Side-chain changes in a minibinder against a cyanobacterial response regulator

The target is a response regulator from Cyanobacteriota, or possibly one domain of it: MVTSPSSTADGQLRIVVVEDDRGNRLFFADYLTYSGFRVLALPHGLDLQQHLKEFQPHLLLLDLGLPEIDGYTLLKQLRASDLWQHLPVIVVSGYAFAEDQQRALALGAQQYLVKPIALQQLTQAIHTVVRSPG

The starting binder has 92 residues: GVTVEELEKMTAEEVAEVAEGSSLDEIWEIAYNVIFLSSEAVRNGAEGEPEKREKYADQFEALYNVALRRFGAEKIKPLLHHLKEQVEYLRQ

Co-folded model of the target and the binder:
């Protein structure tokens, strides 16, 4: 049997969440902590890449409708980055139209989840995306 | 489970009754659905929806009290932290 070393001391996955709504941001931080993840939750994408460097996440949960720098722009910037172009990204958005989903996926998001999310779907998506990063 | 539409019409006492019969995972789902409603109330609070803020604070508090009693603080720290934070935020 072959085991891979964990990137954390106890095999805990690290997730960055970018979400401007305080209620949703607090919820995702606490729910994902409860689900066994280590979480850094940010209210906007300013200085996102510095936070990624310091936290070294396995996955980014990204809202599209962010202030200052929208989620589409952040995704484009990440995919242009030598450091972060392979970081798995799940978009979590209130935008339900297929056009928004197609655009996010074309820009390199691994999955697109429409709010409100079934919580089982969220944790399943995280584990799926981390196993098969794009 | 309790839908967003149902929660919009429920009192805190009714939420507590549902939480009494709910699994821990179901309580997380109820809390998330209240977030969906309360986020709207926060955005509209200065425009005349302070009653909705207090209503949803009461629902979170009901979930907090039921969850603490049924499961104890040690097992569910992230849930209790979340629920308490929402109550305090909505009642500012």
């Amino acid at each position: 049997m072959v085991t891979s070393p964990s990137s954390t001391a106890d095999g805990q996955l690290r997730i960055v969440v970018v979400e401007d709504d305080r209620g949703n941001r607090l919820f995702f931080a606490d729910y994902l902590t409860y689900s066994g993840f280590r979480v850094l939750a940010l209210p906007h994408g300013l200085d996102l890449q510095q936070h990624l460097k310091e936290f070294q996440p396995h996955l980014l949960l990204l809202d599209l409708g962010l202030p200052e720098i929208d989620g589409y722009t952040l995704l484009k910037q990440l995919r242009a980055s030598d450091l972060w172009q392979h970081l798995p990204v799940i978009v979590v958005s209130g935008y339900a139209f297929a056009e928004d989903q197609q655009r996010a996926l074309a820009l390199g998001a691994q999955q697109y989840l429409v709010k409100p999310i079934a919580l089982q779907q969220l944790t399943q998506a995280i584990h799926t995306v981390v196993r098969s990063p794009g | 489970g309790v839908t967003v539409e149902e929660l919009e019409k429920m009192t805190a006492e009714e939420v507590a009754e549902v939480a009494e019969g709910s699994s821990l995972d179901e309580i997380w789902e109820i809390a998330y659905n209240v977030i969906f409603l309360s986020s709207e109330a926060v955005r509209n609070g200065a425009e005349g929806e302070p009653e909705k803020r207090e209503k949803y604070a009461d629902q979170f508090e009901a979930l907090y009290n039921v969850a603490l009693r049924r499961f104890g603080a040690e097992k569910i720290k992230p849930l209790l932290h979340h629920l308490k934070e929402q109550v305090e935020y909505l009642r500012q």

The target site has a hydrophobic middle, where helical Phe27, Phe28, Tyr31, Tyr34 and Leu119 join a loop carrying Pro116 and Ile117. Target Asp21, Arg22 and Asp30 add charge, and the binder covers this surface with helices 3 and 5. All structures and outcomes here are computed rather than measured, with each mutation's effect inferred from how a model rates the predicted interface. Each variant is made from, and compared with, the best binder so far, called the incumbent.

1. Gln86→Glu changes a helix 5 residue that hydrogen-bonds to the backbone of target Gly23. The predicted effect is positive, and this variant becomes the incumbent. Glu86 forms a salt bridge with target Arg22, while binder Glu85 loses its own. Position 86 may be the better place from which to reach that positive charge.

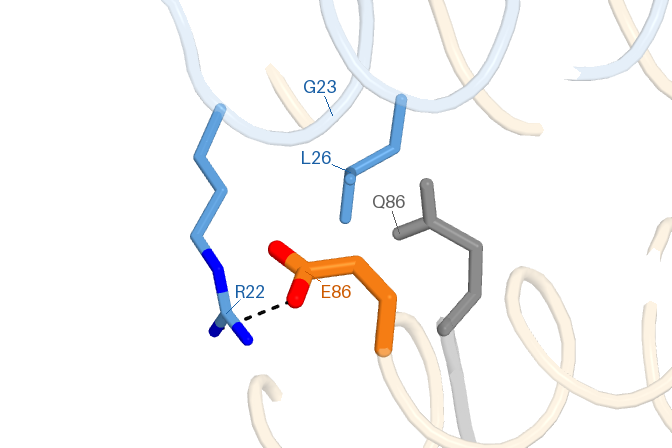
Gln86→Glu, with the old side chain gray, the new one orange, and target Arg22, Gly23 and Leu26 blue. These views use one predicted model apiece and draw its polar contacts as dashes; a bond that most other predictions lack is treated as absent in the text.

2. Tyr32→Lys replaces a helix 3 ring that lies against target Phe27, Phe28, Pro116, Ile117 and Leu119 and hydrogen-bonds to the Ile117 backbone. It is predicted to be neutral and is not kept. Lysine retains the backbone bond and the contacts with Phe27, Ile117 and Leu119, so a long aliphatic chain ending in a donor apparently does much of tyrosine's job.

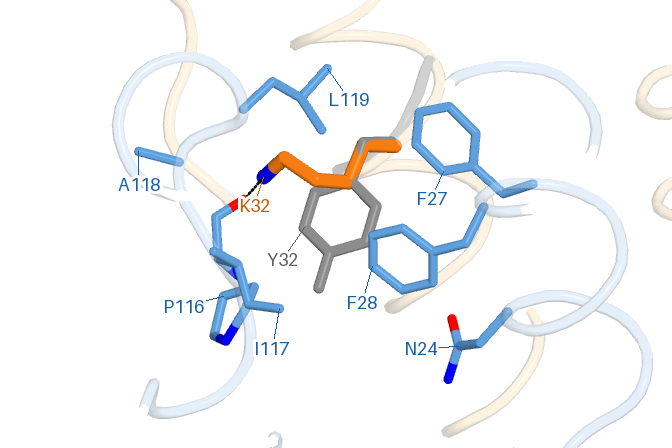
Tyr32→Lys beside target Phe27, Phe28, Ile117 and Leu119.

3. Trp28→Phe comes with Tyr32→His. The tryptophan rests on target Phe27, Asp30, Tyr31 and Tyr34, and the tyrosine spans target Phe27 and the Ile117 loop. This variant is predicted to bind more weakly. Binder Phe28 loses Asp30, while His32 keeps the backbone bond but loses packing against Pro116 and Ile117. Smaller rings may fill the site less well, though the mutations cannot be judged separately.

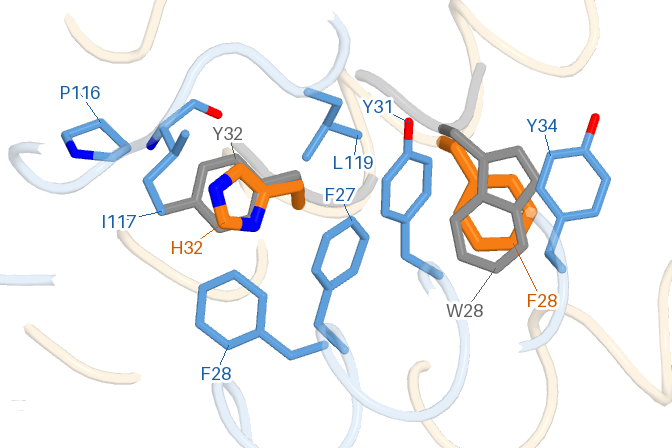
Trp28→Phe and Tyr32→His with target Phe27, Tyr31, Tyr34 and Ile117.

4. Leu79→Arg alters a helix 5 residue with no consistent target contact. The result is a predicted loss. Arg79 lies against target Tyr34 and hydrogen-bonds to it, but binder Leu24 loses that ring, and binder Tyr32 trades its bond to target Ile117 for one to target Asn24. The added contact may come at the expense of a better arrangement.

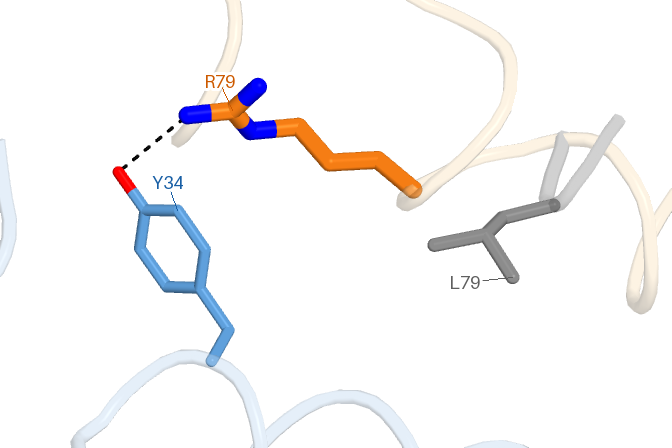
Leu79→Arg near target Tyr34, with the old binder superimposed on the new pose.

5. Leu24→His and Tyr32→His change the residues touching target Tyr34 and the patch around target Phe27 and Ile117, respectively. Together they are predicted to be deleterious. His24 adds a hydrogen bond to Tyr34 and His32 keeps all of tyrosine's partners, so the contacts do not explain the result. His32 is shared with variant 3, but is never tested alone.

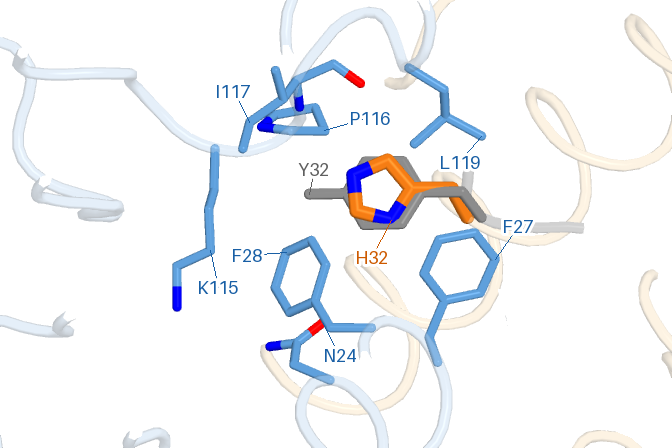
Tyr32→His among target Phe27, Phe28, Pro116 and Ile117.

6. Glu29→Trp replaces a helix 3 residue that touches target Leu119 and hydrogen-bonds to its backbone. A large predicted loss follows. Tryptophan lies across target Ile117, Ala118 and Leu119 without that bond, and binder Ile35 loses target Phe27. The bulky ring probably covers backbone polar groups without satisfying them.

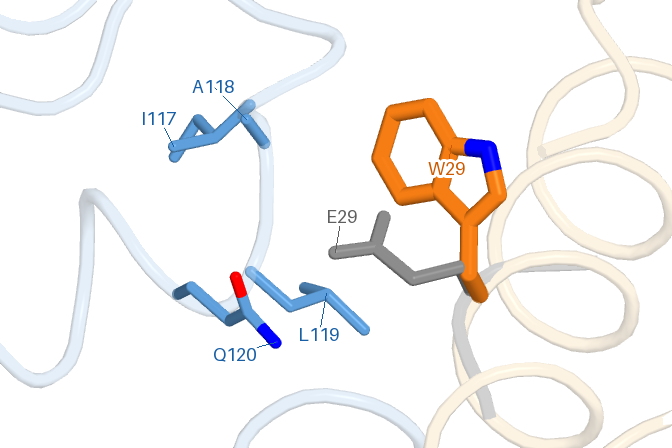
Glu29→Trp beside target Ile117, Ala118 and Leu119.

7. Trp28→Met removes the ring resting on target Phe27, Asp30, Tyr31 and Tyr34. Predicted binding is about the same, and the incumbent stays. Methionine reaches only Phe27 and Tyr31, which suggests that a flexible hydrophobic chain against those rings is enough.

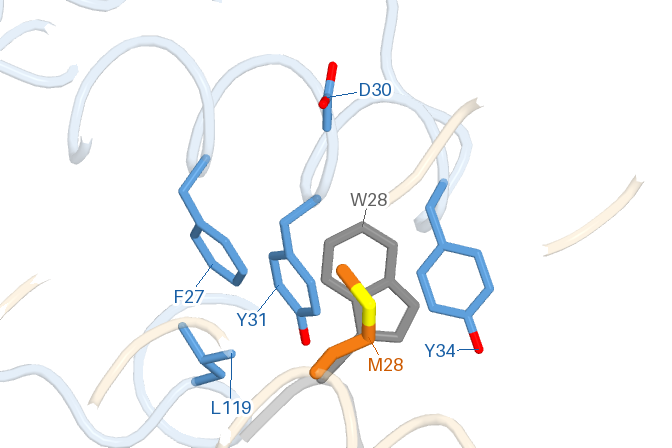
Trp28→Met with target Phe27, Asp30, Tyr31 and Tyr34.

8. Trp28→Tyr puts a different ring on that same largely aromatic patch. The predicted effect is negative. Tyrosine touches target Phe27, Tyr31 and Tyr34 and hydrogen-bonds to the Tyr31 backbone, but binder Leu24, Glu29 and Ile35 all give up interactions. Accommodating the hydroxyl may shift helix 3 unfavorably.

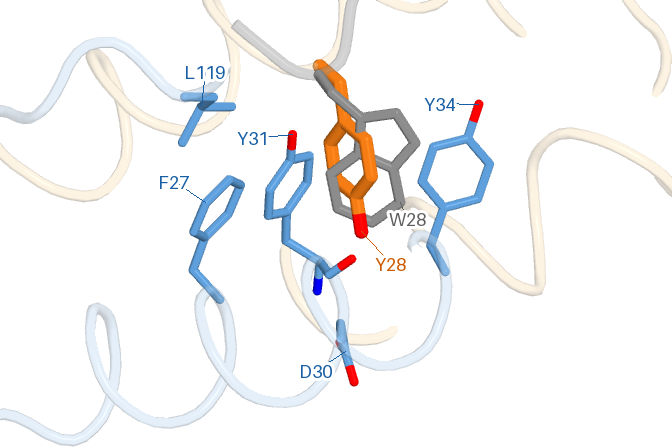
Trp28→Tyr with target Phe27, Tyr31 and Tyr34.

9. Asp25→Phe changes a helix 3 residue that only grazes target Tyr34 in the incumbent. The variant is predicted to bind much more weakly. Phe25 settles against target Tyr31 and Tyr34, while binder Leu24 loses Tyr34 and binder Tyr32 loses its hold on target Ile117. The new ring seems to displace more useful interactions.

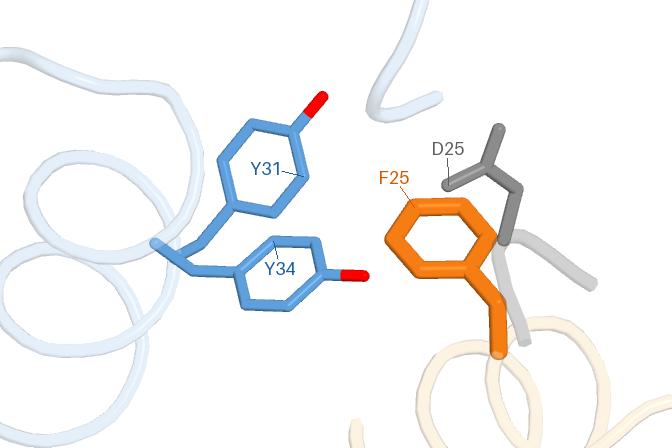
Asp25→Phe near target Tyr31 and Tyr34.

10. Leu24→Val and Glu29→Thr shorten the side chains that touch target Tyr34 and bond to the target Leu119 backbone, respectively. The pair is predicted to be neutral and is not carried forward. Valine still reaches Tyr34, whereas threonine hardly meets Leu119. Glutamate's backbone bond thus looks dispensable, pointing to bulk as the likelier problem in variant 6.

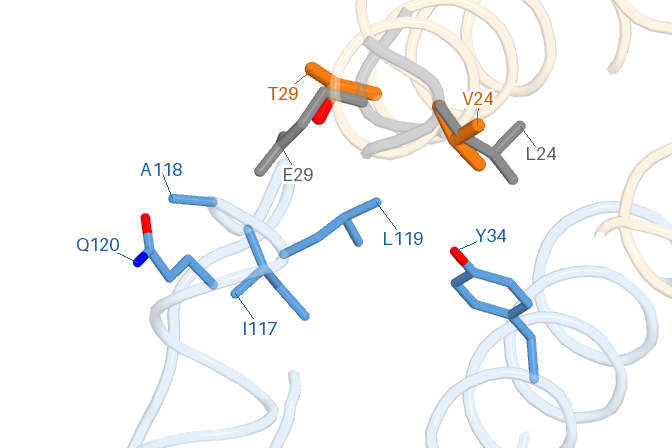
Leu24→Val and Glu29→Thr with target Tyr34 and Leu119.

11. Glu29→Gln is paired with Glu49→Leu. Glu29 bonds to the target Leu119 backbone, while Glu49, in helix 4, has no lasting target contact. There is a predicted gain, and both mutations enter the incumbent. Gln29 hydrogen-bonds to the backbones of target Ile117 and Leu119, plausibly because an amide can donate as well as accept. Binder Glu85 regains target Arg22, and binder Arg43 loses its bridge to target Asp21. Leu49 stays off the interface, but an indirect contribution cannot be excluded.

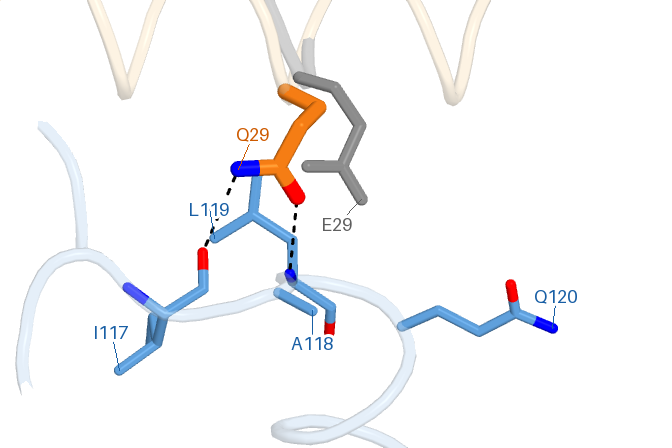
Glu29→Gln beside target Ile117, Ala118 and Leu119.

12. Tyr32→Trp enlarges the ring between target Phe27, Phe28 and the Ile117 loop. This is predicted to be deleterious. Tryptophan keeps tyrosine's contacts and adds target Asn24, while the bridge from binder Glu85 to target Arg22 disappears. The contacts offer no clear cause, though the larger ring may be a strained fit.

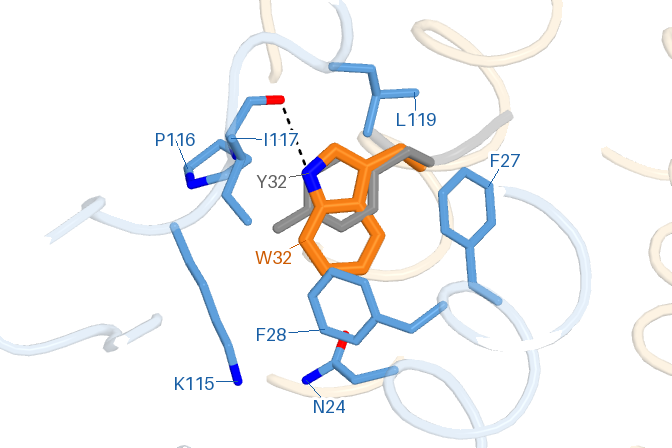
Tyr32→Trp among target Asn24, Phe27, Phe28 and Ile117.

13. Ile35→Thr alters a helix 3 residue sitting against target Gly23 and Phe27. The variant is predicted to bind much more tightly and becomes the incumbent. Threonine touches only Gly23, binder His82 now hydrogen-bonds to target Asp30 through its own backbone, and binder Glu85 loses target Arg22. A smaller, more polar residue may let the helices seat better, although the contacts alone do not account for so large a gain.

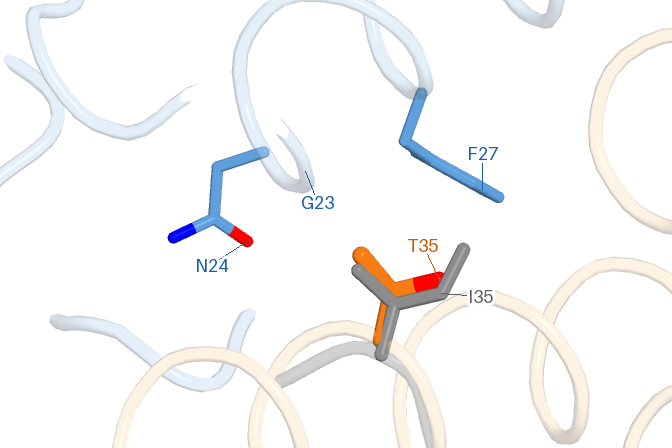
Ile35→Thr facing target Gly23, Asn24 and Phe27.

14. Glu86→Phe swaps the salt-bridge partner of target Arg22 for a ring. The predicted effect is negative. Phe86 rests on target Gly23, which presumably does not make up for the lost charge pairing.

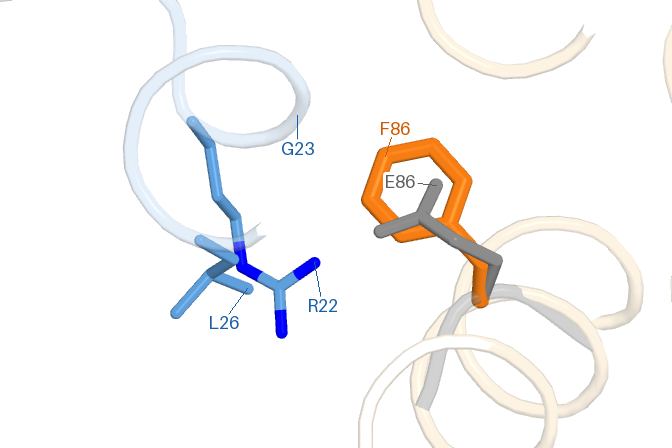
Glu86→Phe near target Arg22, Gly23 and Leu26.

15. Pro78→Glu changes a helix 5 residue lying against target Asp30 and Tyr34. Predicted binding is essentially unchanged, so proline stays. Glutamate keeps both partners and adds target Thr33, but any benefit may be offset by placing an acid near Asp30.

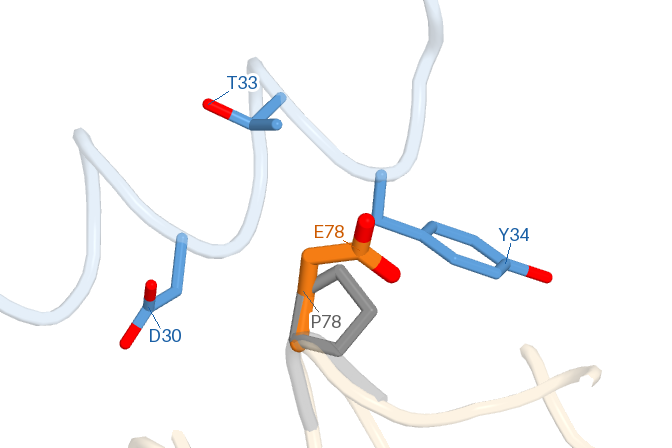
Pro78→Glu with target Asp30, Thr33 and Tyr34.

16. Asn33→Phe replaces a helix 3 residue that just brushes target Pro116. It is predicted to be neutral and is not retained. The ring does make fuller contact with Pro116, but perhaps too peripherally to matter.

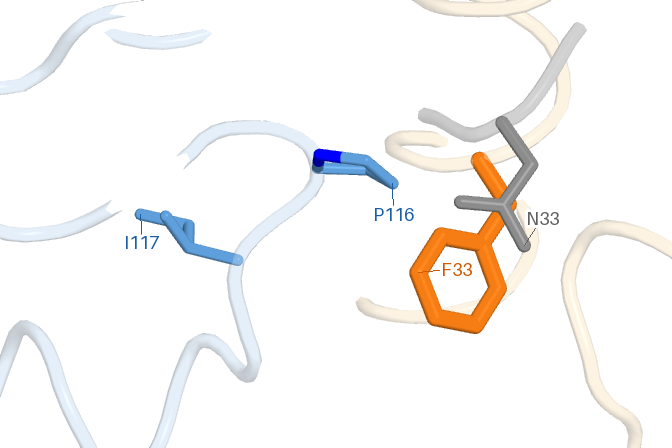
Asn33→Phe beside target Pro116 and Ile117.

17. Ser39→Asn lengthens a helix 3 side chain that hydrogen-bonds to target Asp21. The prediction shows no real change, and the incumbent stands. Asparagine bonds to target Asn24 instead, apparently an even trade.

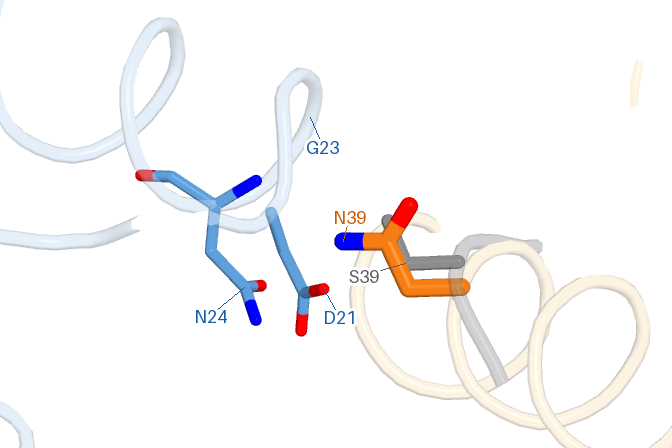
Ser39→Asn near target Asp21, Gly23 and Asn24.

18. His81→Lys and Tyr89→Pro both fall in helix 5, where the histidine touches and hydrogen-bonds to target Asp30 and the tyrosine leans on target Arg22. The predicted effect is strongly negative. Lys81 forms a salt bridge with Asp30, Pro89 makes no stable target contact, and binder Pro78 and His82 lose interactions. Proline's tendency to disrupt helices is a plausible cause, but neither mutation is tested alone.

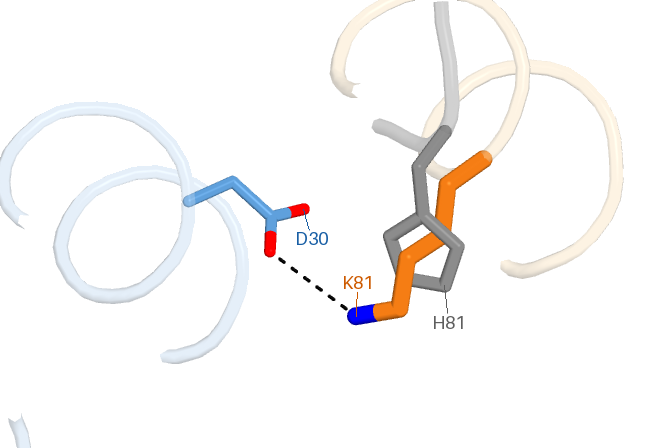
His81→Lys facing target Asp30.

19. Glu86→Tyr replaces the acid paired with target Arg22. The outcome is a predicted loss. Like phenylalanine, tyrosine lies on target Gly23 and cannot form the salt bridge, which supports the inference that charge matters at this position.

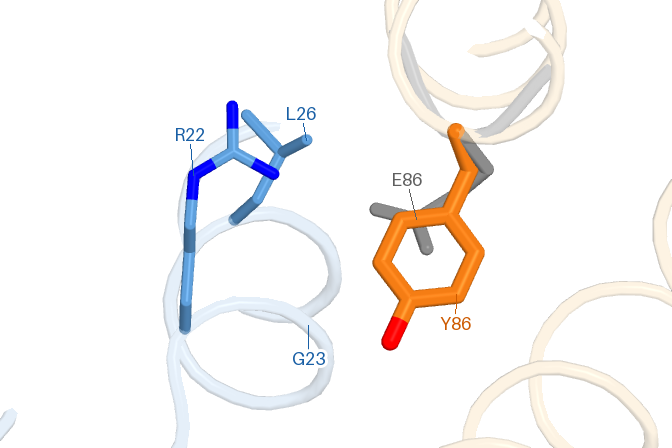
Glu86→Tyr near target Arg22, Gly23 and Leu26.

The best design overall is variant 13, which carries Glu29→Gln, Ile35→Thr, Glu49→Leu and Gln86→Glu. It is predicted to bind much more tightly than the start, and its interface is modelled with confidence.

Its sequence is: GVTVEELEKMTAEEVAEVAEGSSLDEIWQIAYNVTFLSSEAVRNGAEGLPEKREKYADQFEALYNVALRRFGAEKIKPLLHHLKEEVEYLRQ

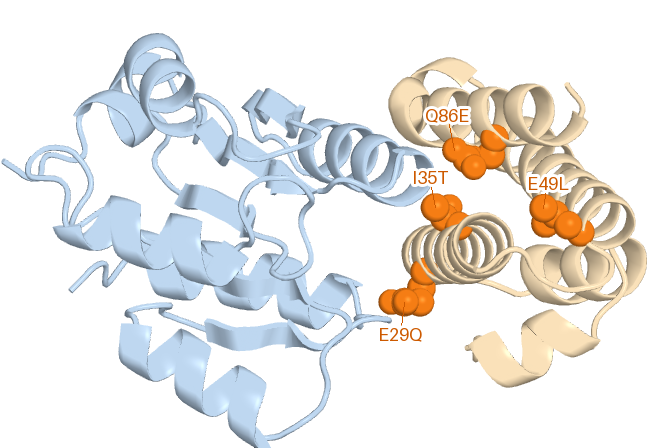
The final complex, with the target pale blue, the binder pale orange and the side chains that differ from the start as orange spheres.

Against this target, the predictions favor a hydrophobic center flanked by well-placed polar groups. Binder positions 28 and 32 carry the center. Tryptophan or methionine suits 28, against target Phe27 and Tyr31, while tyrosine or lysine suits 32, combining packing with a bond to the target Ile117 backbone. The clearest preferences are for a small threonine at 35, opposite target Gly23, and glutamate at 86, paired with target Arg22. Glutamine at 29, bonding to the backbones of target Ile117 and Leu119, is also favored, at least alongside binder Leu49. Binder His81, His82 and Tyr89 complete the helix 5 face, and positions 33, 39 and 78 tolerate the replacements tried.

The predictions disfavor large rings at binder positions 25, 29 and 86, tyrosine at 28, tryptophan at 32 and arginine at 79. Histidine at 32 and proline at 89 are also suspect, though only from paired mutations. Extra contact is a poor guide on this surface, especially when it costs interactions that helix 3 already makes.